Researcher: The target is a YlxR family protein from a Deltaproteobacteria bacterium, and the binder is a nanobody directed at a patch of its loops and neighbouring helices.

Target sequence: MSKSLQLRTCLGCGQRAPQPELVRLAAMPDGAIAADWRHRQPGRGGYLHQERSCWERFAARKGPVRSLQRSMSRAERQLLVARLRADSEL

Starting nanobody: QVQLQESGGGLVQAGGSLRLSCVASGRNFRFIRVVWFRQAPGKERKFVAAIEDGETYYAESVKGRFTISRDNAKNTVHLQMNSLKPEDTAVYYCHSPSEDENRLYWGKGTQVTVSS

How do they meet?

Modeller: All structures and outcomes here are computed predictions, not measurements. Numbering is sequential along each chain, with no antibody scheme. The nanobody's R33 in CDR1, together with CDR3, engages target residues A35 to H39. CDR2 lies by the target's N-terminus and P20, while the framework reaches target E21, Q50 to S53, and S88.

Researcher: Taking that as the parent sequence, does E55D/R103P do anything to binding at all?

Modeller: Yes, it is predicted to weaken it greatly. In the parent, E55 forms a salt bridge with target K3, and R103 grazes target W37. The candidate has no reliable placement on the target. Proline may distort CDR3, but the two effects cannot be separated, and neither mutation is kept.

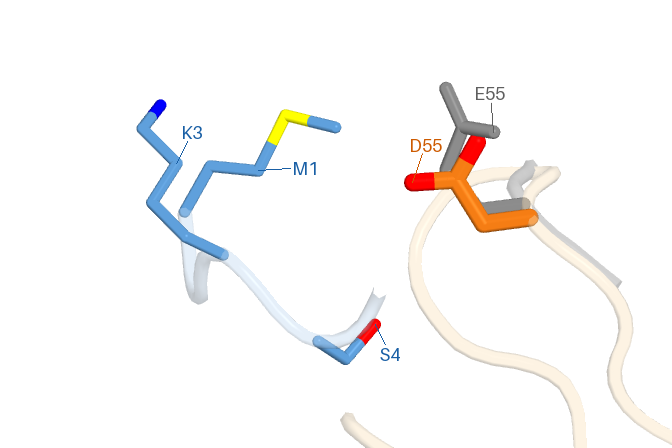
E55D beside target M1, K3 and S4, with the old side chain gray, the new one orange and target residues blue. Throughout, dashed lines are the polar contacts of just the one model drawn; the text goes by what most predictions agree on, which may be fewer bonds.

Researcher: Is D100F favourable or unfavourable for binding?

Modeller: Neither; it looks neutral in the prediction. Aspartate and phenylalanine at this CDR3 position both just brush target R38. Binder E101 loses its backbone hydrogen bond to that arginine at no evident cost. The parent sequence stays.

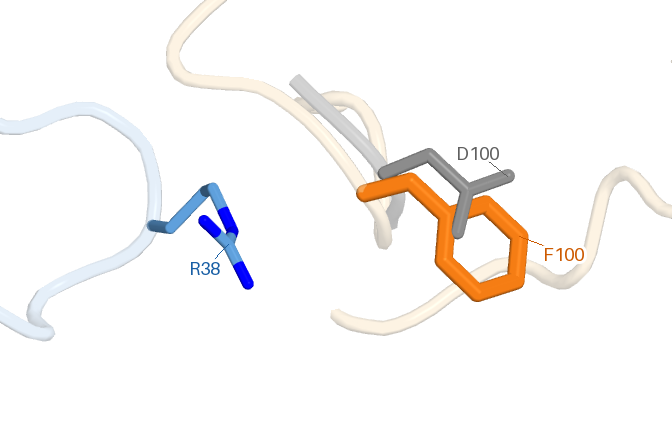
D100F beside target R38.

Researcher: Would P97N/D100F compromise the binder's hold?

Modeller: Yes, the predicted hold loosens, so both are dropped. In CDR3, N97 keeps proline's packing against target W37 and adds a hydrogen bond to its backbone, while F100 remains peripheral. Binder N102 also gains contacts. However, binder R33 loses its bond to that same backbone and its packing against target H39, which may outweigh the gains.

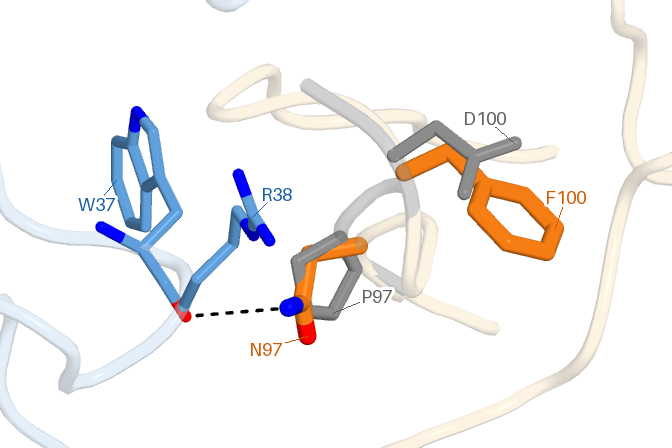
P97N/D100F with target W37 and R38.

Researcher: What does T56I/Y58K/N102Q do to affinity?

Modeller: It sharply reduces predicted affinity and is discarded. In the parent's CDR2, T56 bonds through its backbone to target S2, which Y58 skims. In CDR3, N102 hydrogen-bonds to the backbone of target A35 and W37. No dependable complex emerges for the candidate. Glutamine may be too long for those bonds, though the CDR2 mutations could also contribute.

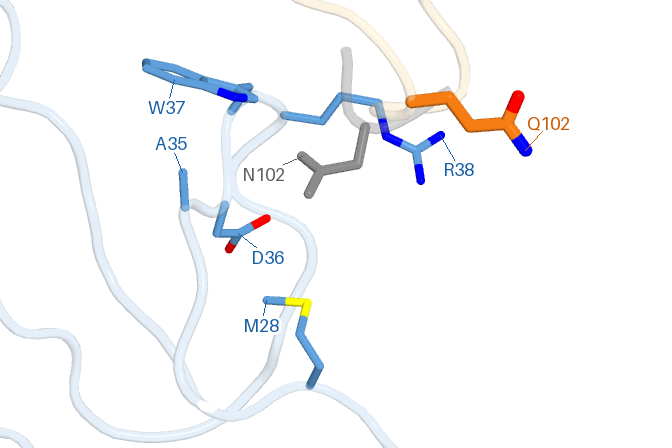
N102Q laid onto the parent's pose, near target A35, D36 and W37.

Researcher: Is E55L/Y57F something I'd regret ordering, binding-wise?

Modeller: No, predicted binding improves, and this becomes the parent sequence. L55 gives up the salt bridge and only grazes target K3, so that charge pair appears dispensable. F57 rests against target L5 and P20 as tyrosine does. Those nonpolar partners may prefer a ring without a hydroxyl, but neither mutation can take sole credit.

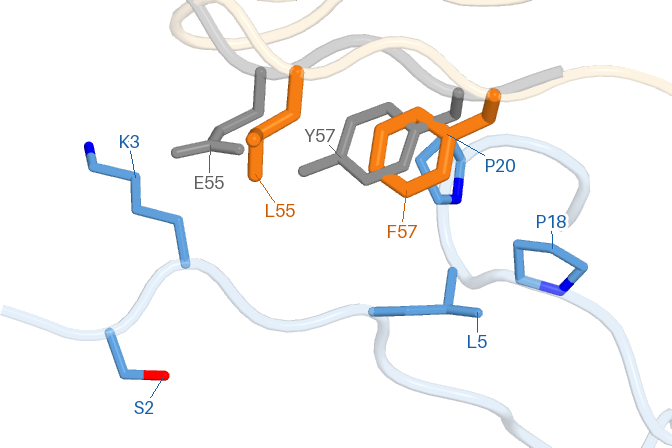
E55L/Y57F with target K3, L5, P18 and P20.

Researcher: In what direction, if any, would N102Y move binding?

Modeller: Steeply downward in the prediction, so N102 stays. Its small amide bonds to the backbone of target A35 and W37, whereas the tyrosine candidate finds no convincing binding position. This mutation stands alone, which implicates the position directly: a bulky ring probably cannot reproduce that close polar fit.

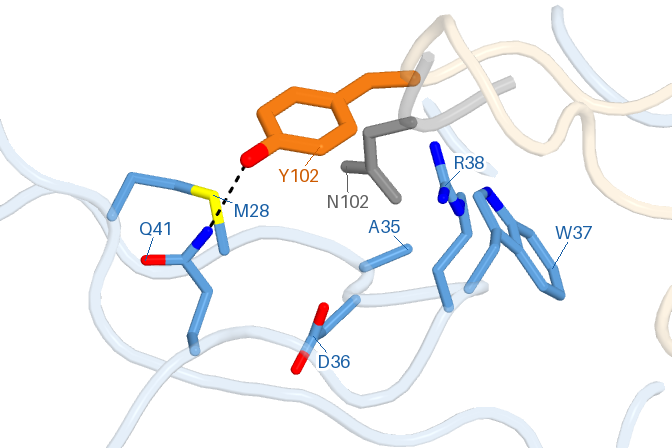
N102Y near target M28, A35, W37 and R38.

Researcher: Does D100F do anything to binding in this parent?

Modeller: Not really; it is computed as neutral and is left out. Either side chain scarcely meets target R38. Binder H95 gains a hydrogen bond to target Q50 without apparent benefit.

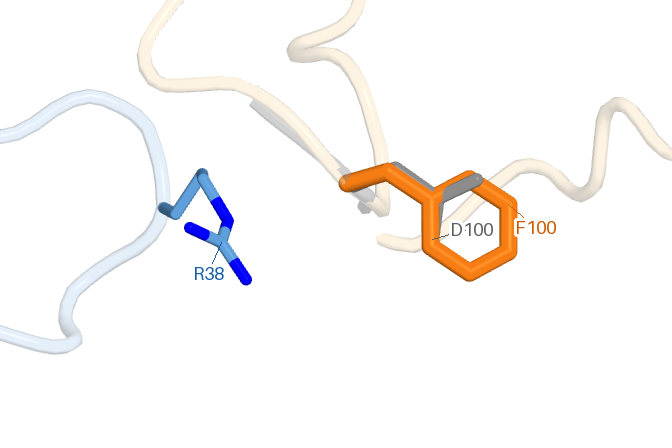
D100F next to target R38.

Researcher: Is R33H/S98G/D100E favourable or unfavourable?

Modeller: Unfavourable for predicted binding, so the parent stands. R33 lies against target P20 and H39 and hydrogen-bonds to H39 and the W37 backbone. Histidine retains only the H39 packing, plausibly because it lacks arginine's reach. New bonds from the binder's G98 backbone to target R38, and from binder E52 to target H39, seem not to compensate, and E100 stays marginal. R33H is the likeliest cause, though it is not isolated.

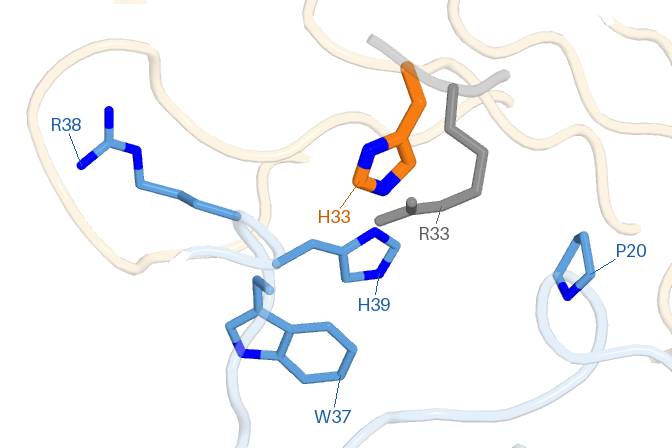
R33H with target P20, W37, R38 and H39.

Researcher: Would L104P compromise the hold on the target?

Modeller: Unlikely; the modelled hold tightens, and the mutation is carried forward. Leucine at this CDR3 position sits against target W37, and proline keeps that contact while adding target D87. Binder H95 now meets target W37 and bonds to target Q50, and binder I32 reaches target R38, although binder W106 leaves target L90. Proline's rigid ring may settle the loop around the target's tryptophan.

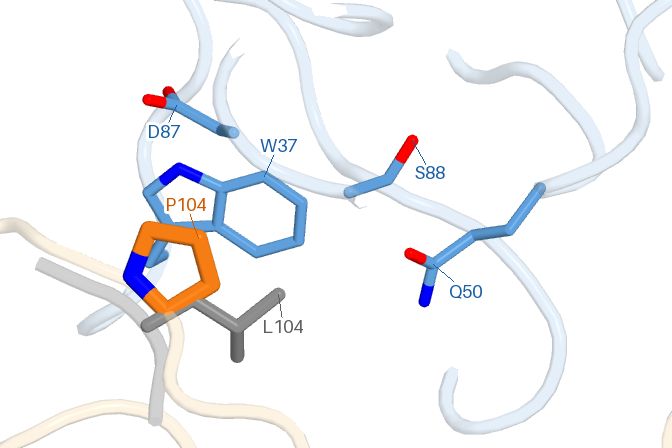
L104P with target W37, Q50, D87 and S88.

Researcher: With that proline in place, what does D100F do to affinity?

Modeller: It leaves predicted affinity about where it is. Position 100 still only skims target R38, and binder I32 loses its packing there. The parent sequence is unchanged.

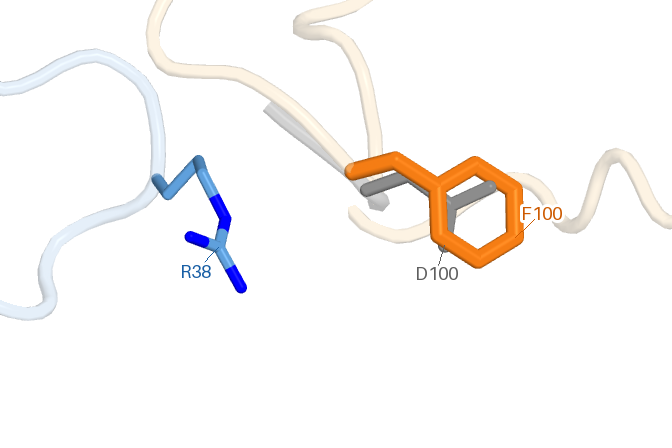
D100F alongside target R38.

Researcher: Would I regret ordering T56P/E99P/D100F?

Modeller: No, binding is expected to improve, and all three enter the parent sequence. Their own contacts don't explain why. Position 56 has no stable contact before or after, P99 keeps glutamate's backbone bond to target R38, and F100 remains peripheral. Elsewhere, binder R45 gains a hydrogen bond to target S88 and binder F57 reaches target P18, while binder I32 leaves target R38. Since D100F alone looks neutral, the prolines may help by stiffening their loops, but neither is isolated.

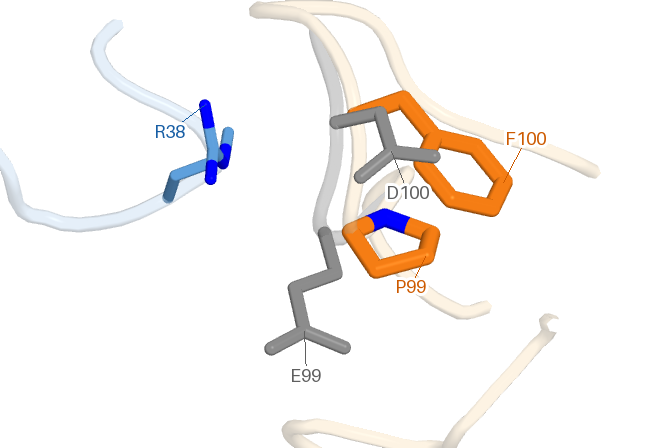
E99P/D100F beside target R38.

Researcher: Which way, if any, would E101D move binding?

Modeller: Predicted binding stays about level, and E101 remains. Both acidic side chains make only glancing contact from CDR3 to target R38, so their length seems unimportant. Binder R45 loses its new bond to target S88 with little consequence.

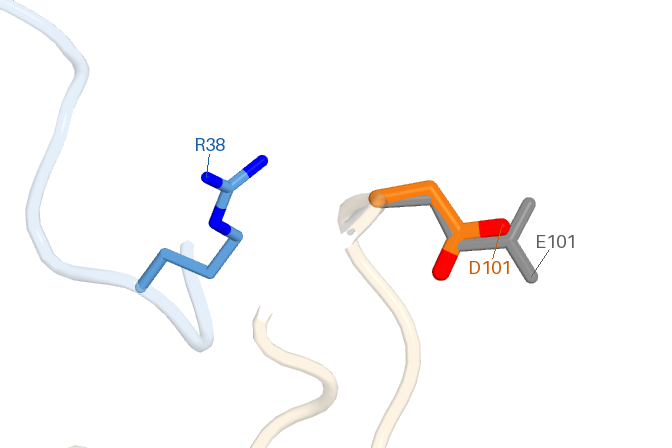
E101D beside target R38.

Researcher: Does V35D/L55I/P104I do anything to binding?

Modeller: Yes, it weakens predicted binding and is set aside. V35 in CDR1 brushes target P20, while aspartate has no stable contact. Position 55 trades a faint touch on target S4 for one on target M1, and I104 keeps proline's partners, target W37 and D87. The clearest shift is in binder R33, which abandons target W37 and H39 and bonds to the target's P20 backbone. That may explain the decline despite added framework packing, but which mutation moves it is unclear.

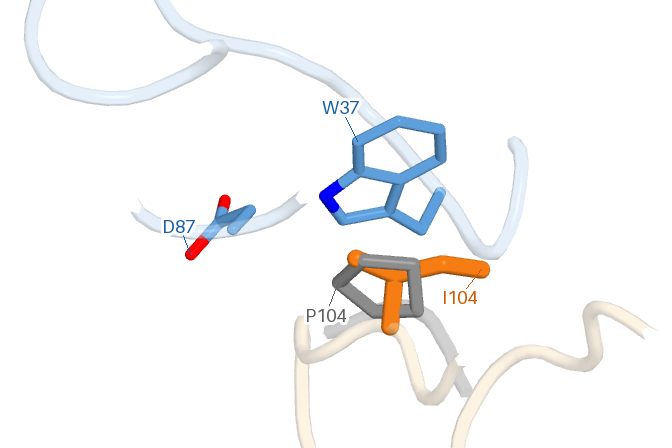
P104I with target W37 and D87.

Researcher: Is I32V/E52D favourable or unfavourable for binding?

Modeller: Neither; the prediction is about the same, so the parent stays. Position 32 in CDR1 has no lasting contact either way. In CDR2, E52 skims target P20 and H39, whereas D52 bonds to target S4 and nestles against target S4 and P20. Binder L55 gains packing with target L5, and binder R45 loses its bond to target S88. The extra contacts bring no clear net gain.

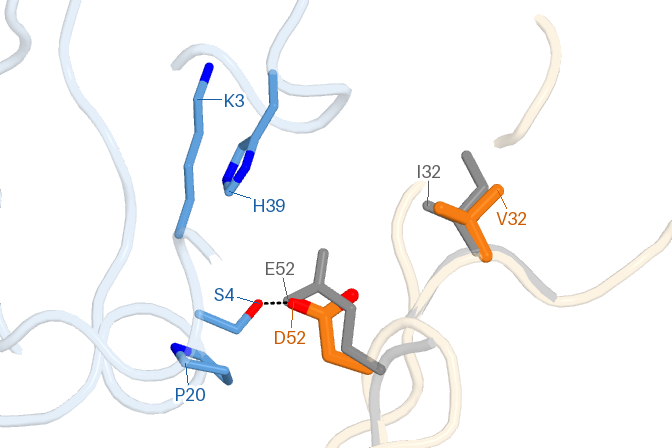
I32V/E52D with target K3, S4, P20 and H39.

Researcher: Would L55I/P99L compromise the binder's hold?

Modeller: Yes, the computed hold is weaker, and neither is kept. I55 packs against target S4, which leucine only grazes, and L99 preserves the backbone bond to target R38. Binder R45 loses its bond to target S88, but neutral candidates lose that too, so the contacts offer no clear explanation. Losing proline's rigidity is one possibility, and a cost from L55I is another.

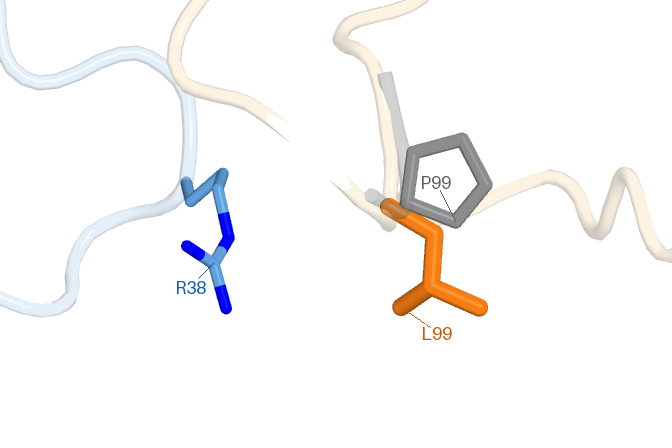
P99L beside target R38.

Researcher: What does R33H/N102L/R103M do to affinity?

Modeller: It reduces predicted affinity severely, leaving no trustworthy bound arrangement, and is rejected. In the parent, R33 and N102 both hydrogen-bond to the backbone of target W37, a residue that R103 merely brushes. Leucine's side chain cannot make such bonds, and histidine is shorter than arginine. Both anchors are probably disrupted, though each mutation's share is unknown.

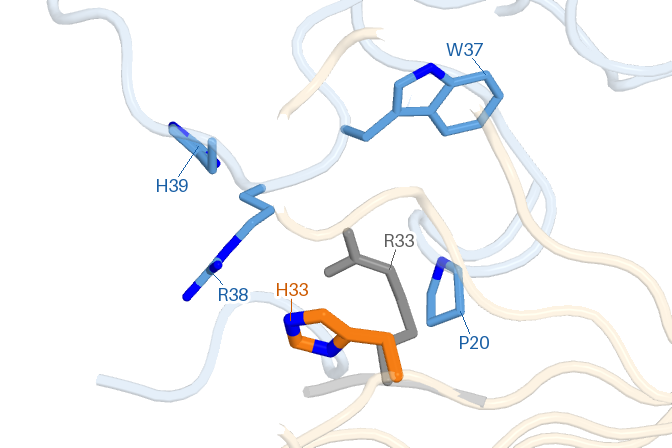
R33H near target P20, W37, R38 and H39.

Researcher: Which design comes out best overall?

Modeller: The one carrying E55L/T56P/Y57F/E99P/D100F/L104P. It is predicted to bind far better than the start, with a confidently modelled interface.

Its sequence is: QVQLQESGGGLVQAGGSLRLSCVASGRNFRFIRVVWFRQAPGKERKFVAAIEDGLPFYAESVKGRFTISRDNAKNTVHLQMNSLKPEDTAVYYCHSPSPFENRPYWGKGTQVTVSS

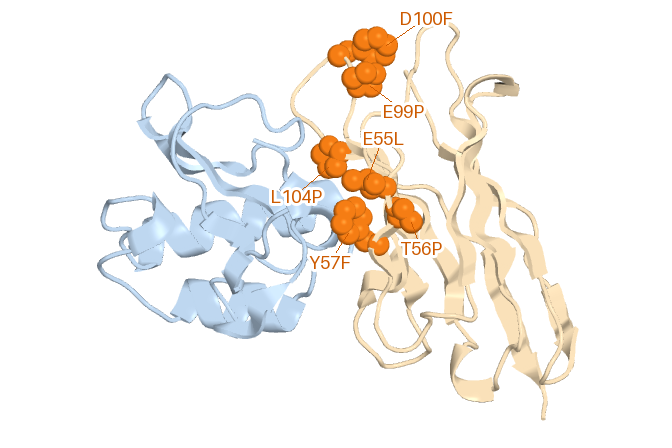
The whole final complex, with the target pale blue, the binder pale orange and side chains that differ from the start as orange spheres.

Researcher: So what does this target want from a binder?

Modeller: The predictions favour precise hydrogen bonding to the target's A35 to H39 stretch, from a long arginine at binder position 33 and a compact asparagine at 102. Binder H95, P97 and P104 pack around target W37, and an aromatic ring at binder position 57 covers target P18 and P20. The framework contributes too: F37 and F47 meet target Q50 and E21, E44 bonds to target R52 and S53, K46 pairs with target E51, and R45 and W106 engage target S88.

They also favour proline at binder position 104 and, as groups, E55L/Y57F and T56P/E99P/D100F. Binder positions 100 and 101 tolerate the single mutations tried. They argue against replacing N102, pulling R33 away from target W37 and H39, or assuming proline suits every loop position, since the candidate containing R103P fares badly. New contacts elsewhere appear to be a poor trade for those that R33 and N102 already make.